The starting design was an antibody Fv set against a largely helical surface of the human probable ATP-dependent RNA helicase DDX59.

Target sequence: NVRQIILWVEDPAKKKKLFEILNDKKLFKPPVLVFVDCKLGADLLSEAVQKITGLKSISIHSEKSQIERKNILKGLLEGDYEVVVSTGVLGRGLDLISVRLVVNFDMPSSMDEYVHQIGRVGRLGQNGTAITFINNNSKRLFWDIAKRVKPTGSILPPQLLNSP

Starting design: VH: QVQLQESGPGLVKPSQTLSLTCTVSGYTFTDYWIHWVRQAPGQGLEWMGIINPSGGHTSYAQKFKDRLTISKDTSKNQVVLTMTNMDPVDTATYYCARLHWEMSGEYFDYWGHGTLVTVSS VL: DIVMTQTPLSLPVTPGEPASISCRASQSVMQYLAWYQQKPGQAPRLLIYDASNRATGIPPRFSGSGYGTDFTLTINNIESEDAAYYFCQQRSLYPVTFGEGTKVEIK

In silico complex, binder last:
Amino acid sequence: NVRQIILWVEDPAKKKKLFEILNDKKLFKPPVLVFVDCKLGADLLSEAVQKITGLKSISIHSEKSQIERKNILKGLLEGDYEVVVSTGVLGRGLDLISVRLVVNFDMPSSMDEYVHQIGRVGRLGQNGTAITFINNNSKRLFWDIAKRVKPTGSILPPQLLNSP
Amino acid sequence: QVQLQESGPGLVKPSQTLSLTCTVSGYTFTDYWIHWVRQAPGQGLEWMGIINPSGGHTSYAQKFKDRLTISKDTSKNQVVLTMTNMDPVDTATYYCARLHWEMSGEYFDYWGHGTLVTVSS
Amino acid sequence: DIVMTQTPLSLPVTPGEPASISCRASQSVMQYLAWYQQKPGQAPRLLIYDASNRATGIPPRFSGSGYGTDFTLTINNIESEDAAYYFCQQRSLYPVTFGEGTKVEIK
Repeated sequence: NVRQIILWVEDPAKKKKLFEILNDKKLFKPPVLVFVDCKLGADLLSEAVQKITGLKSISIHSEKSQIERKNILKGLLEGDYEVVVSTGVLGRGLDLISVRLVVNFDMPSSMDEYVHQIGRVGRLGQNGTAITFINNNSKRLFWDIAKRVKPTGSILPPQLLNSP
Repeated sequence: QVQLQESGPGLVKPSQTLSLTCTVSGYTFTDYWIHWVRQAPGQGLEWMGIINPSGGHTSYAQKFKDRLTISKDTSKNQVVLTMTNMDPVDTATYYCARLHWEMSGEYFDYWGHGTLVTVSS
Repeated sequence: DIVMTQTPLSLPVTPGEPASISCRASQSVMQYLAWYQQKPGQAPRLLIYDASNRATGIPPRFSGSGYGTDFTLTINNIESEDAAYYFCQQRSLYPVTFGEGTKVEIK
């Protein structure tokens, strides 16, 4: 069971919102997987998470070997890392992990990817949360997001609902 | 006053090893990532690699990975570029630049003045 | 590697008029594109980061737009000091790559 939360967050405000989530004792439940759309951004954000919050954090993207990526994801599940910041689809290994919180810091480019990313939440009978930051950069997906999330009872941002 | 300054030899012979130093001041050395970019005469810019001075993590462009090392000396506030087997096509002005991170964005905000390296016999 | 293609490569301009430079990426770089100005013998000067954000101290006549693969730098009300080379740069994927540059000259 996955609680899907959609927040309207403009690009310059995304980092502040993430740190609010990581400091919120009701929302932050390690292990946490944060999805971003830029490899350098993933490297920088994971370092900032560690420096600002003290949480054990590391990045994953295609510049890392498949063995290294597998070991990082294993470490996340075993508590070696509390937060992993990942670019999009990681391929092998991602299908086997389950986390307590997913944050789509950047909205994925397709609904198939969105579904895959939120599917990392909620394993072994535990409830989980997926939080997704959205703004006009993803307006082509607004209808699909609304169609999927509205039946769950979650409140959608008015900026998304009022878009033509 | 944030400053970055490249230093090293102006002339290197083919097949020799280049060592360039980027000395920084005006900020805490370990707080910002440093990248190296070169520019051949009359050509565009070419990114070579980046280092996180806090832990020494590096990433290199594939073109250079077999002969480029970027390292740091925290006690001297320096990043060092070492490139083996220099060739005349490596003649360029070499820049170091700082990557700024803030809550609202990321960008390369300060660059050194560059140092010209000529590779010729 | 992501190839950044600039057009035009040479741009004669008249002071007081607007000018535009295009940059096309070989695949999407989302918003992670920057524009630089470079004058002879000098390091690049950052103008625009993340497609549309002006860097500190950059006059408002410089603006950037675009997302994905197609980006534009616009210089409104060209001044004589704007004669320079202009480069785009993507930071979406490693390696970071740059456009070939556009030489802006006063007619």

All structures and effects described here were predicted by a structural model and, though plausible, remain unverified by experiment. Binder residues are marked HC (heavy chain) or LC (light chain) and numbered sequentially along each chain.

The HC CDR3 loop lay across target Pro12, Lys15, Phe19, Leu40, Leu44, Ala48 and Ile52, while HC Trp33 and HC Asn52 hydrogen-bonded to target Glu47. The LC loops gathered around target Asp37 to Leu40.

## Mutant 1: LC Q31D

LC Gln31, in CDR1, only grazed target Asp11 and Asp37. There was reason to expect that replacing it with aspartate made binding much weaker than in the starting design. The mutant could not be placed reliably on the target. Repulsion between the new carboxylate and the neighboring target aspartates was a plausible cause.

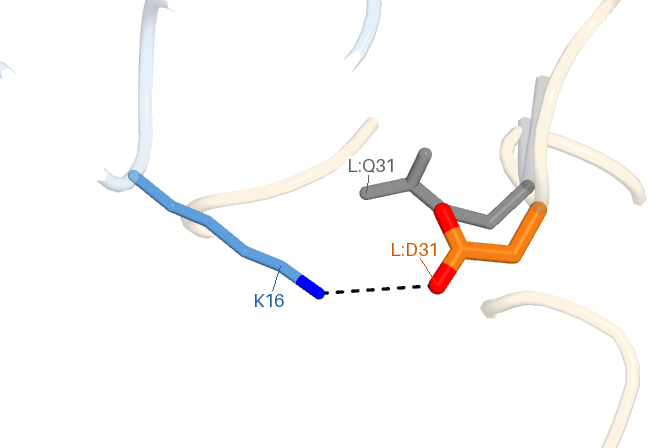
LC Q31D near target Lys16, with the old binder overlaid on the new pose (old side chain gray, new side chain orange, target blue). Here and below, any dashes link polar atoms that lie close in one sampled model; the discussion ignores those that don't recur across predictions.

## Mutant 2: HC S104W

HC Ser104, in CDR3, rested against target Pro12. The S104W mutant was likely to bind far less avidly than the best design so far, still the starting one. No dependable binding arrangement emerged, suggesting that the indole was too large for the space beside the proline.

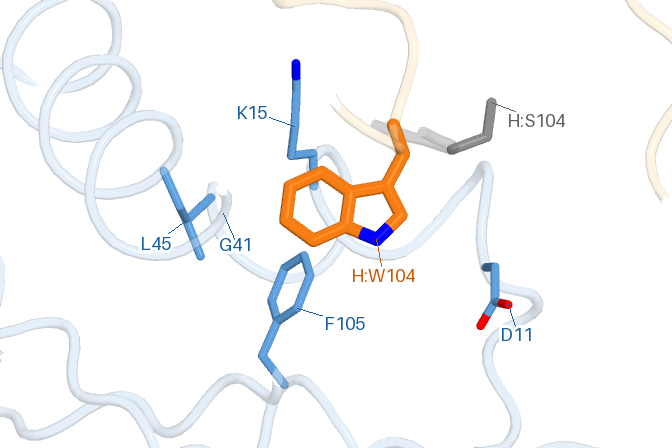
HC S104W with target Asp11, Lys15, Leu45 and Phe105, the old binder overlaid on the new pose.

## Mutant 3: LC Q31V

Valine replaced LC Gln31 at the fringe of target Asp11 and Asp37. Set against the best design so far, the mutant was predicted to bind more weakly. The valine merely brushed target Asp11. HC Asp31 gained bonds to target Lys51 and HC Trp101 traded target Leu44 for Phe19, while HC Leu99 lost target Leu40. A short nonpolar side chain probably offered the acidic patch little.

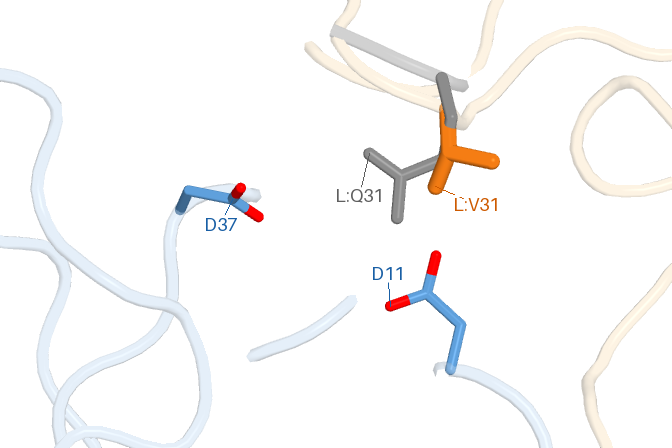
LC Q31V beside target Asp11 and Asp37.

## Mutant 4: LC Q31R

LC Gln31, with its glancing contacts to target Asp11 and Asp37, was next replaced by arginine. Stronger binding was expected, and Q31R was carried forward. The arginine lay against target Asp11 and formed salt bridges with it and target Asp106. Its reach and charge apparently outweighed the nearby positive charge of target Lys14. Elsewhere, HC Asp31 paired with target Lys51 and HC Met103 reached target Lys16, while HC Trp101 lost target Leu44 and LC Ser92 lost its backbone bond to target Lys39.

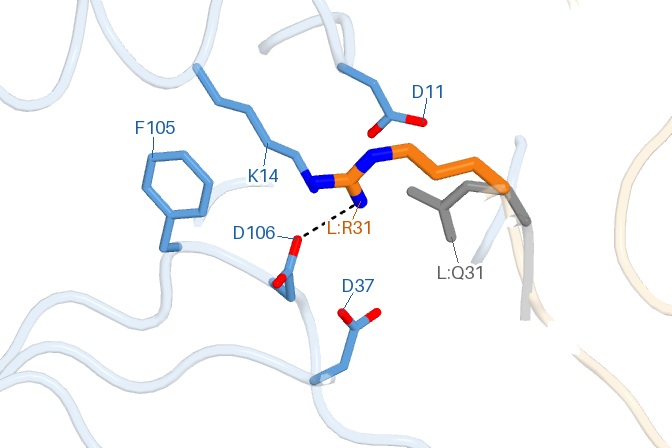
LC Q31R among target Asp11, Lys14, Asp37 and Asp106.

## Mutant 5: LC R91Q

LC Arg91, in CDR3, leaned on target Leu40. The R91Q mutant was likely to bind much less avidly than the best design so far. Its position on the target was uncertain. The leucine contact alone did not explain so large an effect, although the arginine may have helped shape the surrounding loops.

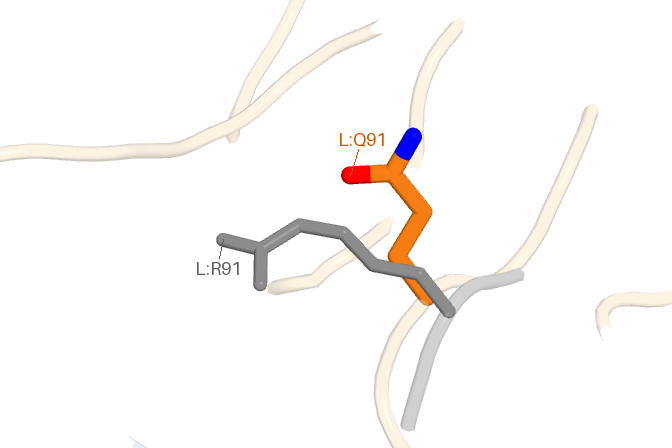
LC Q91 after the R91Q replacement, with the old binder overlaid on the new pose and no target residue near enough to draw.

## Mutant 6: LC V96M

Methionine replaced LC Val96, a CDR3 residue with no consistent target contact. Compared with the best design so far, the mutant was predicted to bind more tightly, and V96M was kept. The methionine reached target Leu40, as did HC Trp33, and HC Trp101 regained target Leu44, though HC Met103 left target Lys16. The longer, flexible side chain probably filled a hydrophobic gap.

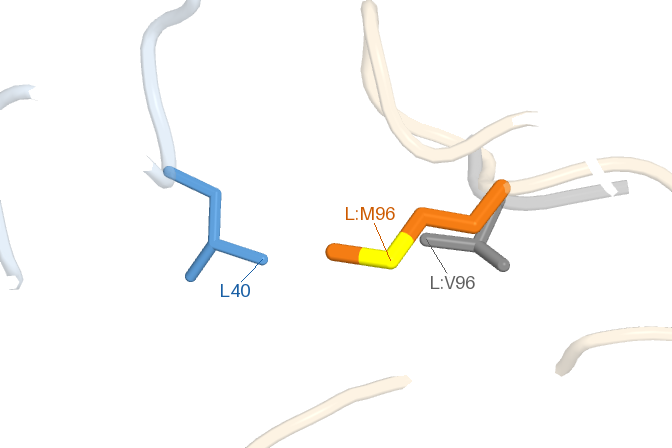
LC V96M beside target Leu40.

## Mutant 7: HC S104L

Leucine replaced HC Ser104, which sat against target Pro12. There was reason to expect that this weakened binding greatly. The model gave no trustworthy placement for the mutant. As with tryptophan, crowding was the likely problem, even though leucine's nonpolar character might otherwise suit a proline ring.

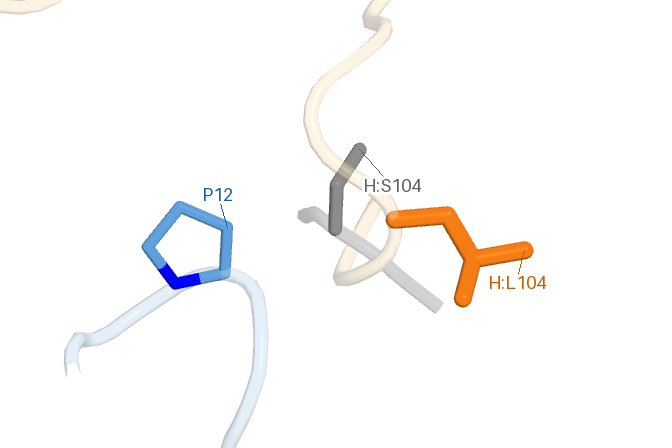
HC S104L beside target Pro12.

## Mutant 8: HC M103Y

HC Met103, in CDR3, lay against target Lys15 and Phe19. The M103Y mutant was likely to bind about as well as the best design so far and was not kept. Tyrosine preserved those contacts and added target Lys16. Hydrogen bonds also appeared from the HC Gly105 backbone to target Lys15 and from LC Tyr32 to target Asp106. Why these additions brought no benefit was unclear.

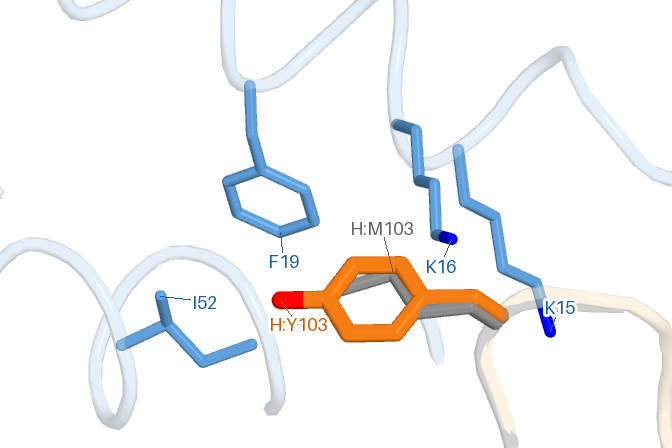
HC M103Y with target Lys15, Lys16, Phe19 and Ile52.

## Mutant 9: HC D31N

Asparagine replaced HC Asp31, which formed a salt bridge from CDR1 to target Lys51. The mutant and the best design so far were predicted to bind about equally, so aspartate stayed. The asparagine only skimmed the lysine. The salt bridge was presumably worth little, as is common for ion pairs exposed to water.

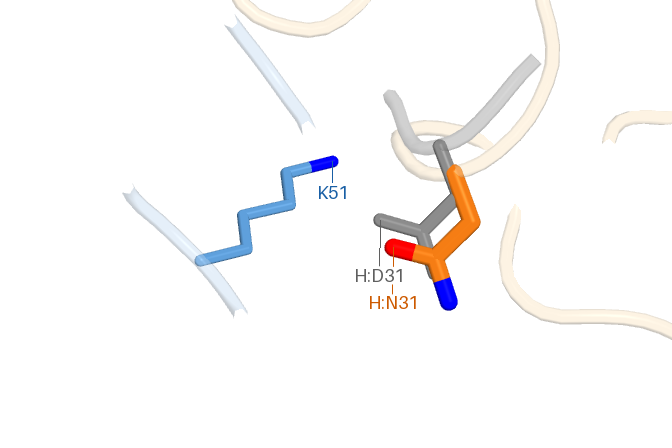
HC D31N beside target Lys51.

## Mutant 10: HC M103W

Tryptophan replaced HC Met103 against target Lys15 and Phe19. There was reason to expect stronger binding, and M103W was carried forward. The indole contacted target Lys15, Lys16, Phe19 and Ile52, and the HC Gly105 backbone hydrogen-bonded to target Lys15. Tyrosine had given all of these except the isoleucine contact, so the larger ring's fuller hydrophobic coverage was the likely advantage.

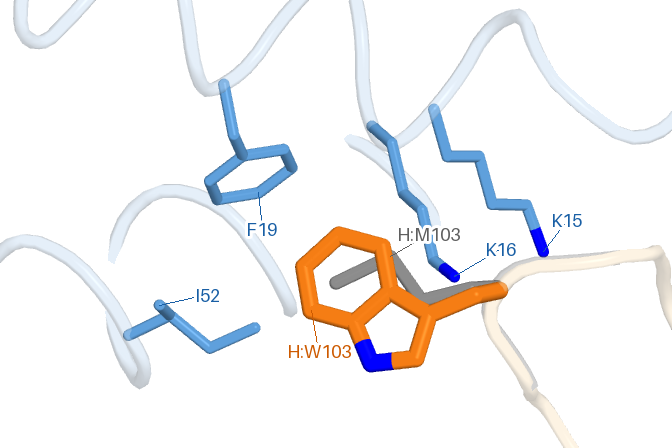
HC M103W with target Lys15, Lys16, Phe19 and Ile52.

## Mutant 11: HC E102S

HC Glu102, in CDR3, hydrogen-bonded to target Lys15 through its backbone. The E102S mutant was likely to bind slightly more avidly than the best design so far and took its place. Serine made the same bond, suggesting that the carboxylate was dispensable. The contacts did not explain the small gain.

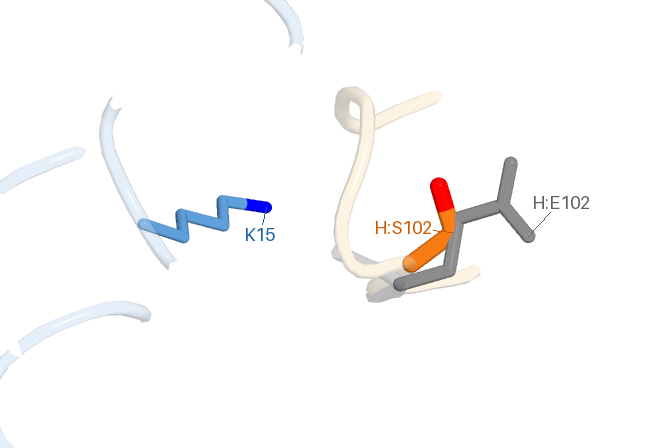
HC E102S beside target Lys15.

## Mutant 12: HC W33N and LC L93Q

Asparagine replaced HC Trp33 in CDR1, and glutamine replaced LC Leu93 in CDR3. The tryptophan had covered target Leu40, Asp43, Leu44 and Glu47, hydrogen-bonding to the last, and the leucine had touched target Lys39. Against the best design so far, the mutant was predicted to bind more weakly. HC Asn33 scarcely reached target Leu44 and Glu47, whereas LC Gln93 kept the lysine contact and added a hydrogen bond. Loss of the indole was a plausible cause, but this mutant alone could not separate the replacements.

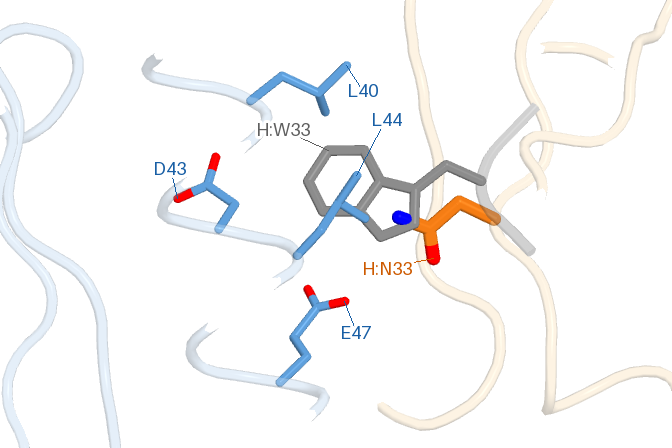
HC W33N with target Leu40, Asp43, Leu44 and Glu47.

## Mutant 13: LC S92M

LC Ser92, in CDR3, lightly touched target Cys38 and Lys39. Replacement by methionine was expected to make binding neither stronger nor weaker, and it was not adopted. The methionine only grazed target Asp37, Cys38 and Lys39. LC Arg91 and LC Tyr94 settled against target Leu40, and the latter bonded to target Asp43, but LC Tyr32 lost target Asp37. These shifts may have cancelled out.

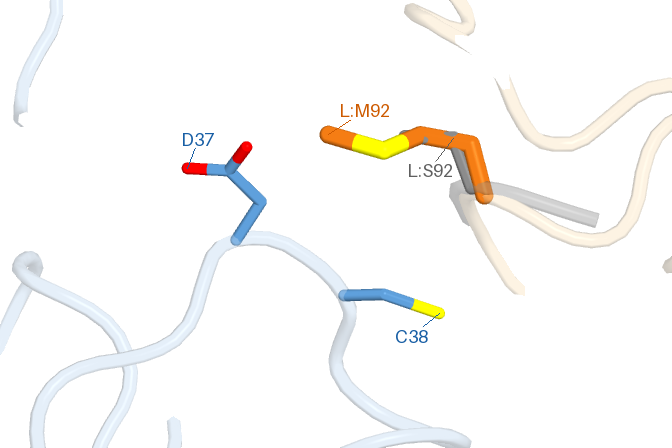
LC S92M beside target Asp37 and Cys38.

## Mutant 14: HC S104V

Valine replaced HC Ser104 next to target Pro12. The mutant was likely to bind about as well as the best design so far, and serine was retained. Valine kept the proline contact, while LC Leu93 lost target Lys39. The site apparently admitted a compact side chain, although leucine and tryptophan had been tested in earlier backgrounds.

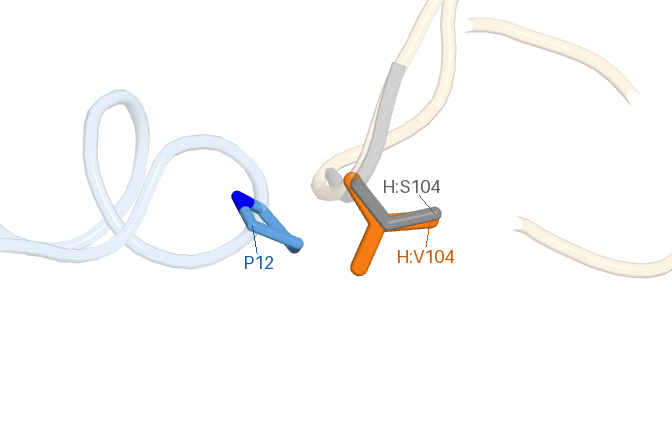
HC S104V beside target Pro12.

## Mutant 15: LC R91L and LC L93V

Leucine replaced LC Arg91, by then only brushing target Cys38 and Leu40, and valine replaced LC Leu93, which touched target Lys39. Relative to the best design so far, predicted binding was weaker. LC Leu91 rested on target Leu40, but LC Val93 made no lasting contact. Neighboring LC residues gained contacts, and HC Trp33 lost its packing against target Glu47. Either the missing arginine or valine's shorter reach could have been responsible.

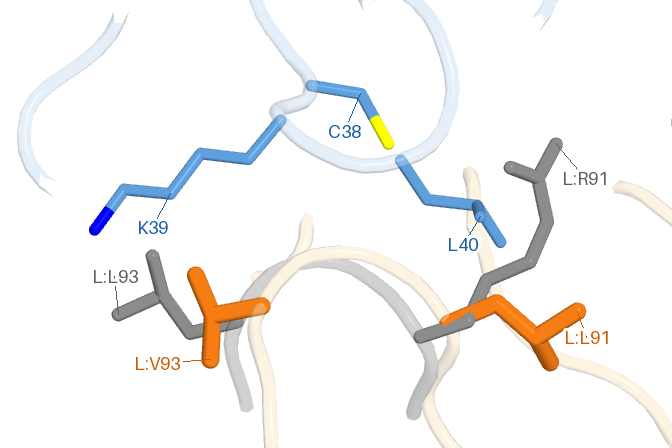
LC R91L and LC L93V with target Cys38, Lys39 and Leu40.

## Mutant 16: LC L93Q

LC Leu93, lying against target Lys39, was replaced by glutamine on its own. There was reason to expect essentially unchanged binding, so leucine stayed. Glutamine still lay along the lysine, probably because it was long enough to stand in for leucine. This pointed to HC W33N as the main liability in mutant 12.

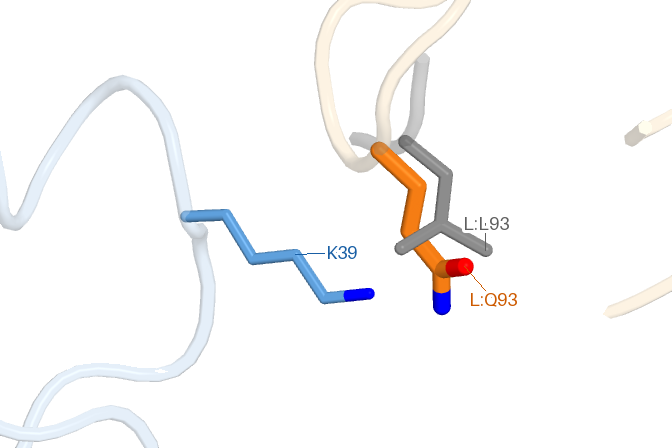
LC L93Q beside target Lys39.

## The final design and the target's preferences

The best design overall was mutant 11, combining LC Q31R, LC V96M, HC M103W and HC E102S. It was predicted to bind far better than the starting design, with a confidently modelled interface.

Final design: VH: QVQLQESGPGLVKPSQTLSLTCTVSGYTFTDYWIHWVRQAPGQGLEWMGIINPSGGHTSYAQKFKDRLTISKDTSKNQVVLTMTNMDPVDTATYYCARLHWSWSGEYFDYWGHGTLVTVSS VL: DIVMTQTPLSLPVTPGEPASISCRASQSVMRYLAWYQQKPGQAPRLLIYDASNRATGIPPRFSGSGYGTDFTLTINNIESEDAAYYFCQQRSLYPMTFGEGTKVEIK

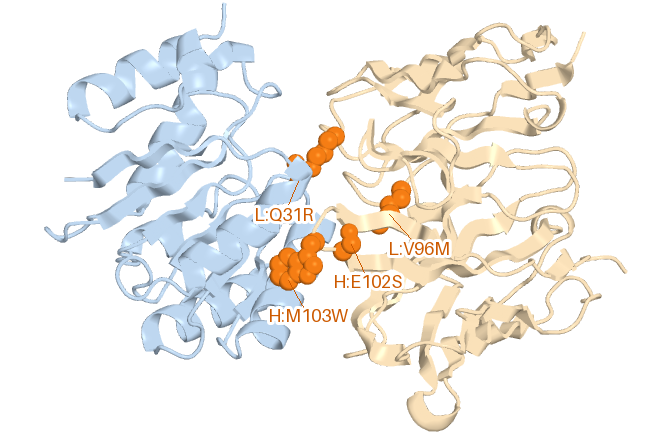
The final complex, with the target pale blue, the binder pale orange and side chains differing from the start as orange spheres.

The predictions favored broad hydrophobic coverage of the target's helices: tryptophan at HC 103 over target Lys15, Lys16, Phe19 and Ile52, tryptophan at HC 33 over target Leu40 to Glu47, and methionine at LC 96 against target Leu40. They also favored a long, positive side chain at LC 31 to pair with target Asp11 and Asp106. HC Leu99, HC Trp101, HC Asn52, HC Glu106 and LC Tyr32 supplied further packing and polar contacts but were never varied.

Arginine was best retained at LC 91, serine was marginally preferred at HC 102, and HC 31, LC 92 and LC 93 tolerated the single replacements tried. The predictions argued against an acidic or short nonpolar residue at LC 31, a small polar one at HC 33, and side chains bulkier than valine at HC 104.